# Swapping side chains on a minibinder for cystatin/monellin

Our target is a cystatin/monellin protein from Bacillariaceae.

Target sequence: MVIPGGHSESKKEISTHIRNIADQVRTELEGKVGVKFHDYEVLEYKQQVVAGMVYHLKIRIDDDLATYNCIHVRVFNPLPYTNQGPEVQKYEMQKSTEDPLETL

Starting binder sequence: NEEEDEGKGGELNFPRFLRIRRRAVAYIRKNKSLSAVNFYLMEAEATMEALGDDPKYAEFMREVEEFVREVEALKREILAQ

The predicted pose of the binder on its target:
């Protein structure tokens, strides 16, 4: 029996937990993108229960006034007993604040 | 390794949840890990939200609720030390 639906609606209340997940993957994400981010603020997220947790994050990485100042990121946070940390699975650059956060 | 693959995402179903639950309890107890406690409580909350009040998943929901109580008891044990 498989849990139906899977992913949550987007949420804009960003807990310390979500911020910590984003912080843990920042260096990996900057490496994959090839730039250092001037800003790094999670604006919105979705989650999906798997064996672990999948997060989709909308992160502002540039000046609030810039148009395409966001990145969408898929992060997998494995179960603690695996002794592995969160990892970046996919990302899409050059998103605006208004672009809807969709699964990748 | 299928067990490690199950810990790396794949779909969550009732038998898999029961296996994860046993490992979660063992891991928390062995490592006295409050971070794991927090993770599993948040995962349980997300699971309960996904299961909802659907009677099809009533047994699954009951086991998730029991897991929450179990993890909270482990948390209290850790904090009392």
């Amino acid at each position: 029996m498989v849990i139906p639906g899977g992913h949550s609606e987007s949420k804009k209340e960003i807990s310390t937990h979500i911020r910590n997940i984003a912080d843990q993957v920042r260096t990996e994400l900057e490496g994959k993108v090839g730039v250092k981010f001037h800003d790094y603020e999670v604006l919105e997220y979705k989650q999906q229960v798997v064996a672990g947790m999948v997060y989709h994050l909308k992160i502002r990485i540039d000046d609030d006034l810039a148009t395409y100042n966001c990145i969408h990121v898929r992060v997998f946070n494995p179960l603690p007993y695996t002794n592995q940390g969160p990892e970046v699975q996919k990302y899409e650059m050059q998103k605006s604040t208004e672009d809807p956060l969709e699964t990748l | 390794n299928e067990e490690e693959d199950e810990g790396k995402g794949g779909e969550l179903n009732f038998p898999r949840f029961l296996r994860i639950r046993r490992r979660a309890v063992a891991y928390i107890r062995k490592n006295k890990s409050l971070s794991a406690v927090n993770f599993y409580l948040m995962e349980a909350e997300a699971t309960m939200e996904a299961l909802g009040d659907d009677p099809k998943y009533a047994e699954f929901m009951r086991e998730v609720e029991e897991f929450v109580r179990e993890v909270e008891a482990l948390k209290r044990e850790i904090l009392a030390q």

Every structure and binding outcome here comes from computation, not from measurement.

## Round 1: Phe60Trp

Let's begin in the binder's fourth helix. Once Phe60Trp is made, the predicted interaction with the target is greatly strengthened. Phenylalanine rests against the target's Ile3 alone, while tryptophan also reaches Met1 and Val2, and the binder's Ala50 now meets Ile3 too. The larger ring probably covers this greasy N-terminus more fully. This variant becomes the parent sequence, our best design so far and the base for the next swap.

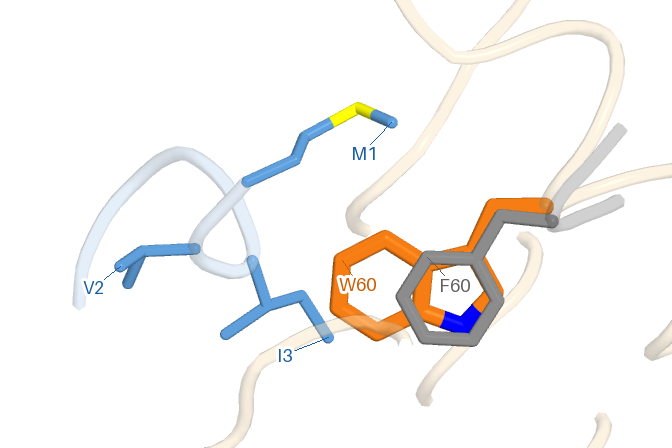
Phe60Trp beside target Met1, Val2 and Ile3, with the old side chain gray, the new one orange and target residues blue. Only one of the repeated predictions is pictured each time, with dashes for its possible hydrogen bonds; the text counts only contacts that most of the models share.

## Round 2: Tyr27Phe, Ala36His and Tyr57Phe

Here we assess Tyr27Phe, Ala36His and Tyr57Phe together, and modelled binding is weaker than the parent sequence's. Binder position 27, in helix 2, loses its packing with target Pro80 and Tyr81 and its hydrogen bond to Asn83. Loop position 57 stays against target Met1 and Pro4 but stops bonding to Val2's backbone. Position 36, in helix 3, still meets target Pro80, and binder Glu6 picks up target Tyr81. The missing hydroxyls may matter, but we can't separate these swaps, and we keep none.

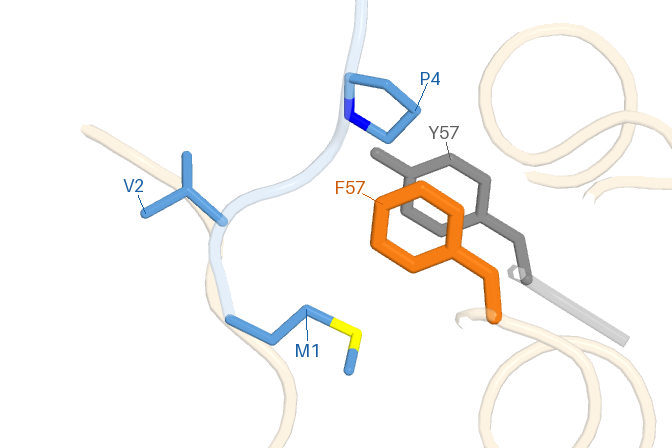
Tyr57Phe with target Met1, Val2 and Pro4.

## Round 3: Phe14Gln

A quick look at Phe14Gln, in helix 2: it seems to hurt predicted binding badly. The binder's Phe14 shares a backbone hydrogen bond with target Met1, while the variant can't be placed reliably on the target. Glutamine has the same backbone atoms, so the ring may be what holds this segment in position. Phe14 stays.

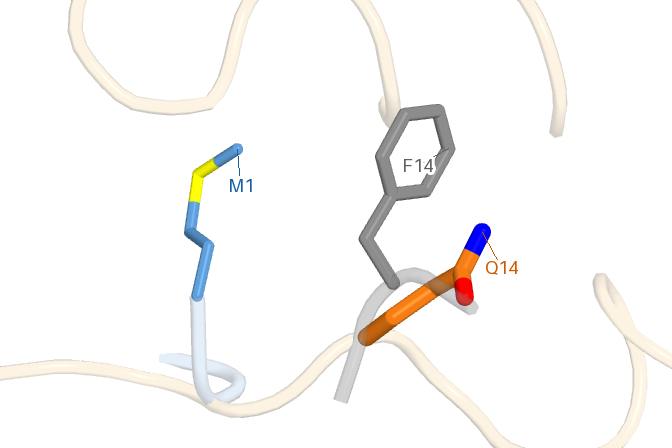
Phe14Gln near target Met1, with the variant overlaid on the earlier design's pose.

## Round 4: Asp5Glu

For the binder in complex with the target, Asp5Glu is computed to be affinity-neutral. This helix 1 aspartate only grazes target Tyr81, and the longer glutamate finds no lasting partner, so there seems little at stake. We keep Asp5.

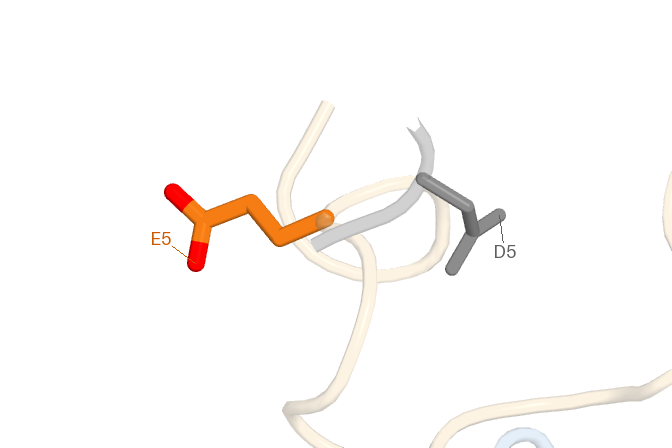
Asp5Glu, with the old binder overlaid on the new pose and no target residue near enough to draw.

## Round 5: Met42Phe

With Met42Phe in helix 3, the binder is predicted to bind more tightly. Methionine touches the target's His17. Phenylalanine keeps that contact and adds target Ile18, Tyr45, Gln47, Met53 and Tyr55. A broad, rigid ring plausibly suits this partly aromatic surface better than a flexible chain does. We carry Phe42 forward.

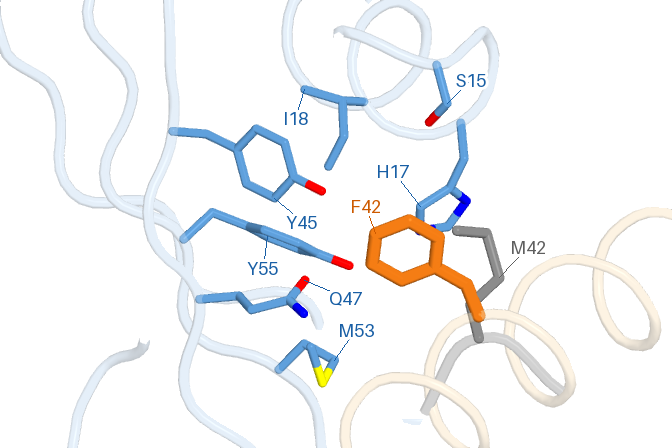
Met42Phe among target His17, Ile18, Tyr45, Gln47, Met53 and Tyr55.

## Round 6: Tyr40Phe

Once Tyr40Phe is made in the same helix, the modelled interaction is strengthened. Both rings lie against target Leu79 and Pro80, but phenylalanine also reaches Tyr81. Only a hydroxyl has gone, which suggests that a fully nonpolar ring settles more comfortably here. Phe40 joins the parent sequence.

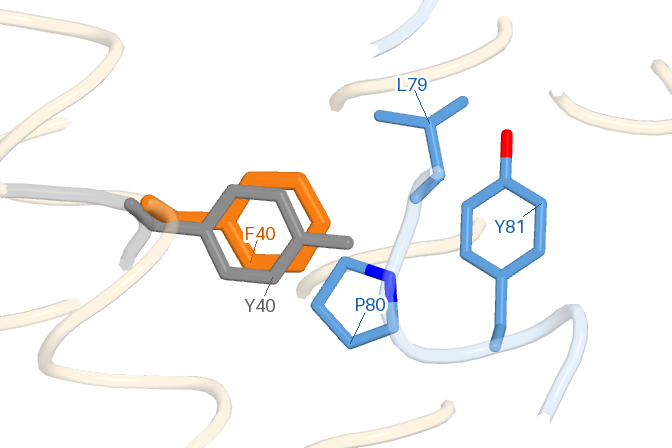
Tyr40Phe with target Leu79, Pro80 and Tyr81.

## Round 7: Lys8Arg

Now we assess Lys8Arg, and its predicted binding is on par with the parent sequence's. At this loop position, either side chain only brushes target Ala51 and Phe76. The charge is the same, the contacts are the same, and we stay with lysine.

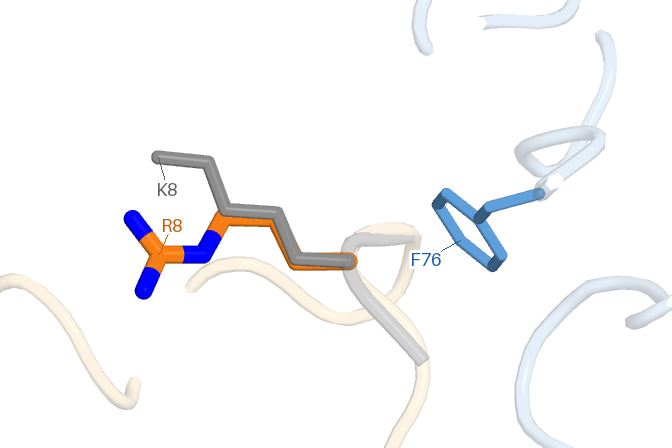
Lys8Arg near target Phe76.

## Round 8: Val25Leu

A quick pass on Val25Leu: it seems binding-neutral in the prediction. Neither residue at this helix 2 position holds a contact with the target, so the extra carbon presumably has nothing there to cover. Valine remains.

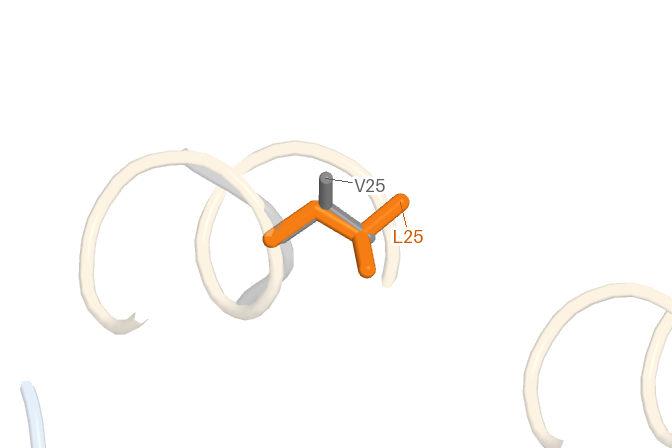
Val25Leu, with no target residue close enough to draw.

## Round 9: Ala46Thr

In the complex, Ala46Thr is predicted to reduce affinity sharply. This helix 3 alanine sits against target Met53. Threonine adds target Val49 and Gln47, even hydrogen bonding to the latter, and the binder gains contacts elsewhere with target Met1, Ile3 and Val49. So the contacts don't explain the loss. Perhaps a branched, polar side chain strains the helix or crowds a tight spot. We keep alanine.

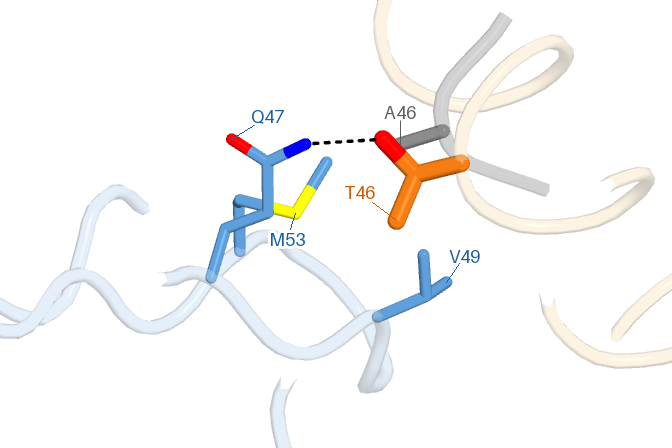
Ala46Thr with target Gln47, Val49 and Met53.

## Round 10: Ala24Val

With Ala24Val in helix 2, the binder is expected to hold the target more loosely. Valine presses on target Tyr81, which alanine hardly reaches. Elsewhere, binder Phe42 gains target Tyr45, while binder Phe39 loses target Pro78. The added bulk may disturb the neighbouring packing, and we leave the swap behind.

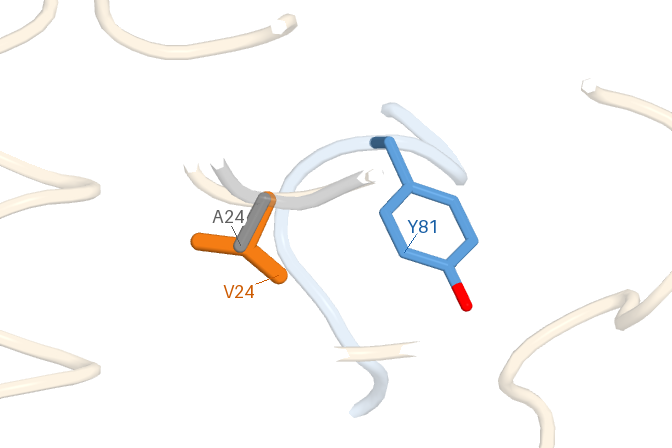
Ala24Val beside target Tyr81.

## Round 11: Arg16His

Once Arg16His is made, the computed interaction is preserved. Both side chains at this helix 2 position just skim target Ala51, which suggests that arginine's length and charge add little here. The parent sequence is unchanged.

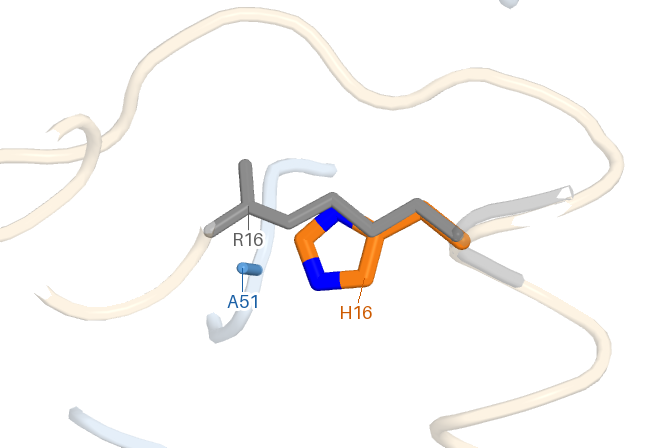
Arg16His near target Ala51.

## Round 12: Leu12Tyr, Phe40Thr and Phe42Glu

This time the variant combines Leu12Tyr, Phe40Thr and Phe42Glu, and its predicted binding is far weaker than the parent sequence's. Beforehand, the binder's loop residue Leu12 nestles against target Ile3 and Val50, with a backbone hydrogen bond to Ile3, and the phenylalanines cover the target patches around Leu79 and His17. Afterwards, no dependable bound arrangement emerges. Trading hydrophobic rings for polar groups is a plausible cause, though no single swap can take the blame. We discard all three.

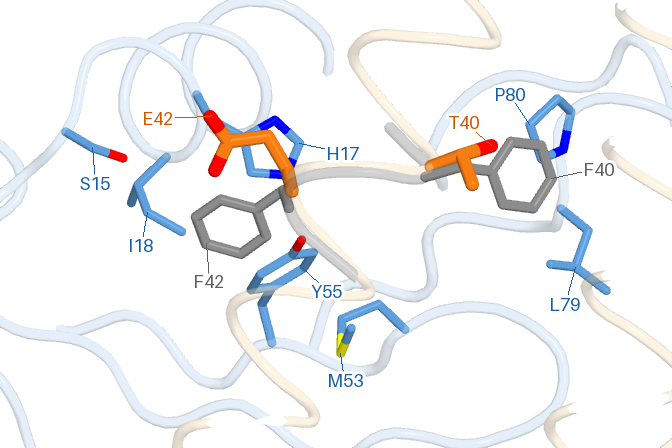
Phe42Glu and Phe40Thr with target His17, Ile18, Met53, Tyr55, Leu79 and Pro80.

## Round 13: Gly10Gln, Asn13Thr and Glu43Phe

A quick look at Gly10Gln, Asn13Thr and Glu43Phe: together they seem to help predicted binding. In the binder's loop, position 10 keeps its backbone hydrogen bond with target Ala51, and position 13 stays against target Val2. In helix 3, position 43 moves from target Met53 to Val49.

The neighbours adjust too. Binder Leu12 gains target Val49 and binder Phe39 gains target Met53, while binder Phe42 lets go of target Ile18, Gln47 and Tyr55. A ring may suit this nonpolar patch better than a charge, but the credit belongs to the set, and all three go forward.

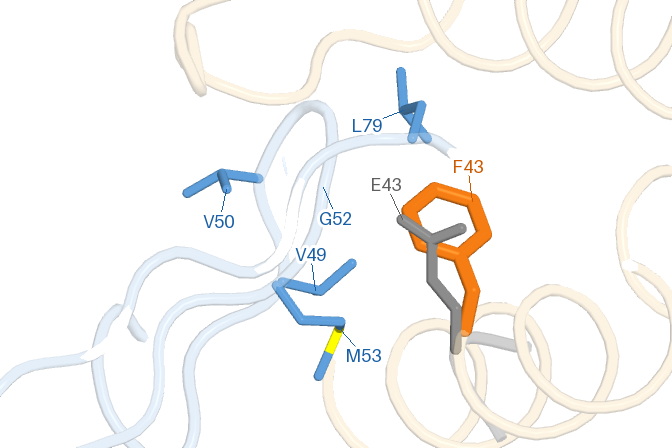
Glu43Phe among target Val49, Val50, Gly52, Met53 and Leu79.

## Round 14: Ala24Arg

For the modelled complex, Ala24Arg is an affinity-reducing change. Like alanine, arginine only grazes target Tyr81. Binder Tyr27 gains a hydrogen bond to target Pro80's backbone, and binder Phe42 reaches target Gln47 and Met53. But notice that binder Phe39 loses target Pro78, just as it did with valine. That hints that a small residue at 24 lets Phe39 seat properly. Alanine stays.

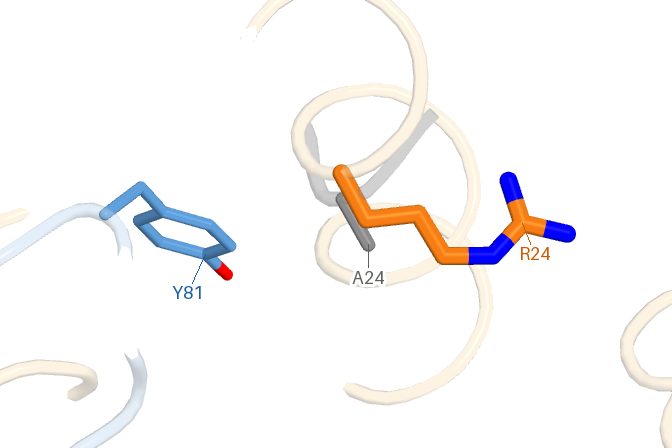
Ala24Arg beside target Tyr81.

## Round 15: Phe14Leu

With Phe14Leu in place, the binder is predicted to bind more loosely. The backbone hydrogen bond with target Met1 survives, yet binder Phe39 slips off target Asn77 and Pro78. Being hydrophobic is apparently not enough at position 14, and the ring's shape may help support the binder. We keep phenylalanine.

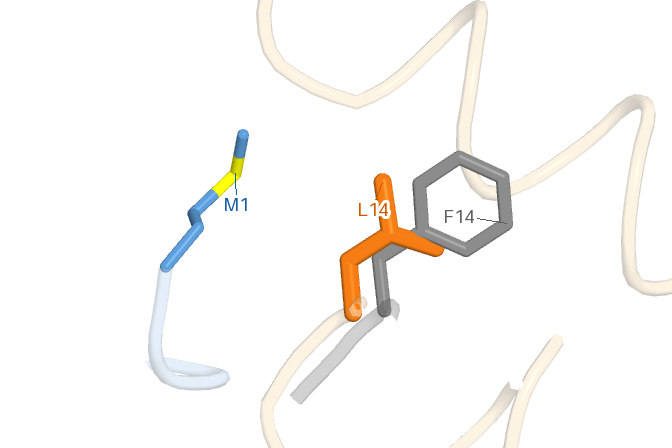
Phe14Leu next to target Met1.

## Round 16: Glu11Ser

Once Glu11Ser is made, the predicted interaction stays much as it was. This loop glutamate leans on target Val2, which the shorter serine scarcely reaches, so that contact appears dispensable. We continue with Glu11.

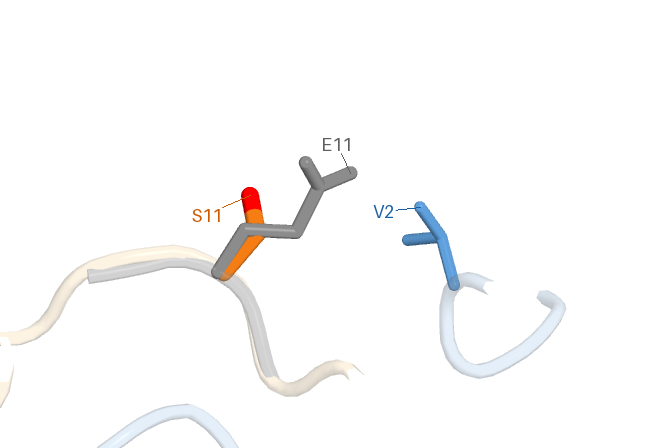
Glu11Ser next to target Val2.

## Round 17: Phe14Tyr

Now it's Phe14Tyr we assess, and its computed binding is level with the parent sequence's. The backbone hydrogen bond with target Met1 remains. Set this beside glutamine and leucine, and we can infer that the position prefers an aromatic ring, with or without a hydroxyl. Phe14 is retained.

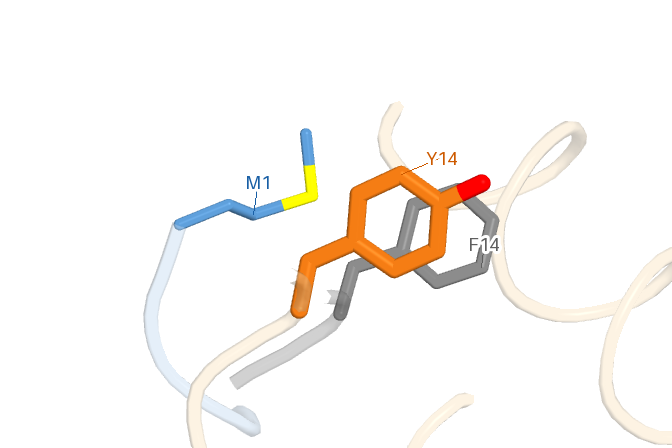
Phe14Tyr next to target Met1.

## Round 18: Ile20Pro, Phe40Leu and Leu51Asp

A quick pass on Ile20Pro, Phe40Leu and Leu51Asp: they seem to hurt modelled binding severely. In the parent sequence, Ile20 meets target Ala51 and Leu79, Phe40 covers target Leu79 through Tyr81, and Leu51 brushes target Ile3 and Pro4. The variant has no trustworthy placement. Proline could disrupt helix 2, leucine removes a ring, and aspartate brings charge near a greasy surface, but we can't tell which matters. None is kept.

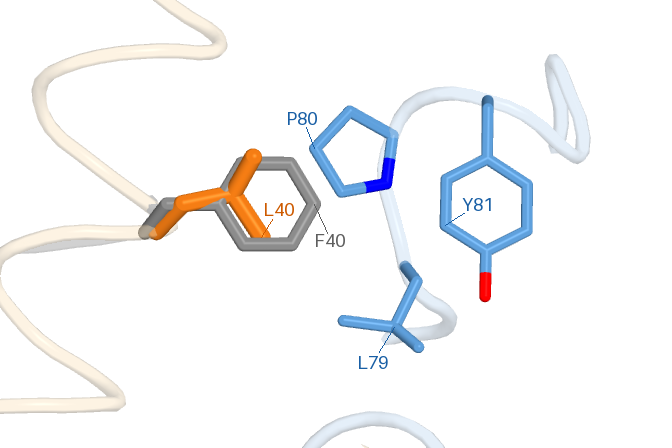
Phe40Leu with target Leu79, Pro80 and Tyr81.

## Round 19: Leu51Phe

In complex with the target, Leu51Phe is predicted to reduce affinity. This helix 3 position trades a light touch on target Ile3 and Pro4 for one on Val49. Binder Ala46 and Ala50 gain target Val49 and Gly6, respectively. However, binder Glu11 loses target Val2, and binder Leu12 loses both its packing and its backbone hydrogen bond with target Ile3. The ring probably displaces the target's N-terminus from the binder's loop. We keep leucine.

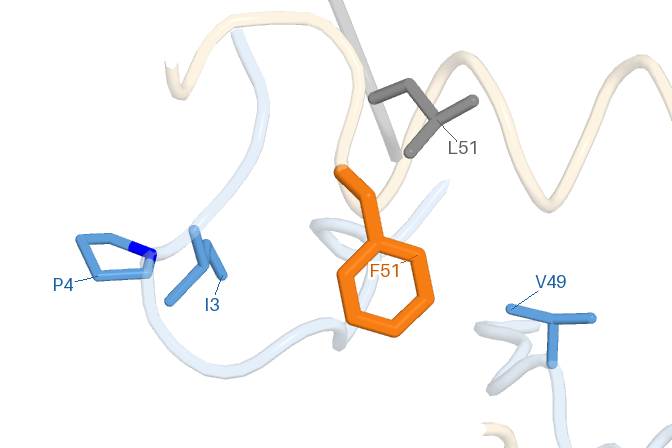
Leu51Phe with target Ile3, Pro4 and Val49.

## What this target wants

Our best design is the one from round 13, carrying Gly10Gln, Asn13Thr, Tyr40Phe, Met42Phe, Glu43Phe and Phe60Trp. It is predicted to bind far better than the start, and its interface is modelled with confidence.

Final binder sequence: NEEEDEGKGQELTFPRFLRIRRRAVAYIRKNKSLSAVNFFLFFAEATMEALGDDPKYAEWMREVEEFVREVEALKREILAQ

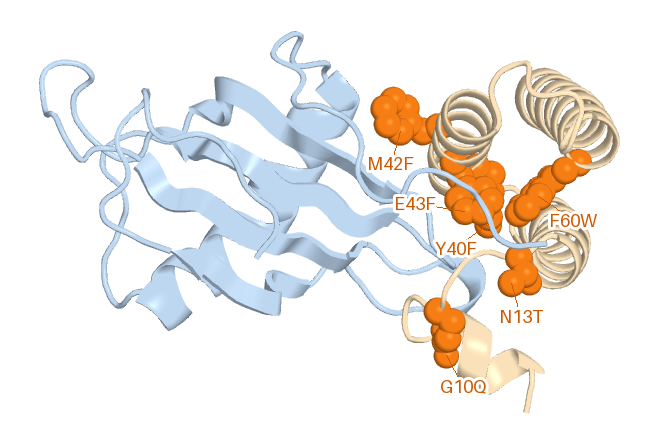
The final complex, with the target pale blue, the binder pale orange and side chains that differ from the start as orange spheres.

So what should you take home? The predictions favor hydrophobic packing around backbone hydrogen bonds, which link binder positions 10, 12 and 14 to target Ala51, Ile3 and Met1. Around the target's N-terminus, they favor tryptophan at binder position 60 and an aromatic ring at 14, alongside the retained Leu12 and Tyr57.

Against target Leu79 through Tyr81, they prefer phenylalanine to tyrosine at binder position 40, with the binder's Ile20, Tyr27 and Phe39 sharing that surface. They also favor binder Phe42 by target His17 and, as part of a combined swap, binder Phe43 on target Val49.

Finally, the predictions favor keeping alanine at binder positions 24 and 46 and avoiding a bulky ring at 51. They also count against the combinations that strip the hydroxyls from 27 and 57 or the ring from 40. Above all, don't assume that an added contact is a gain: check what the rest of the interface gives up.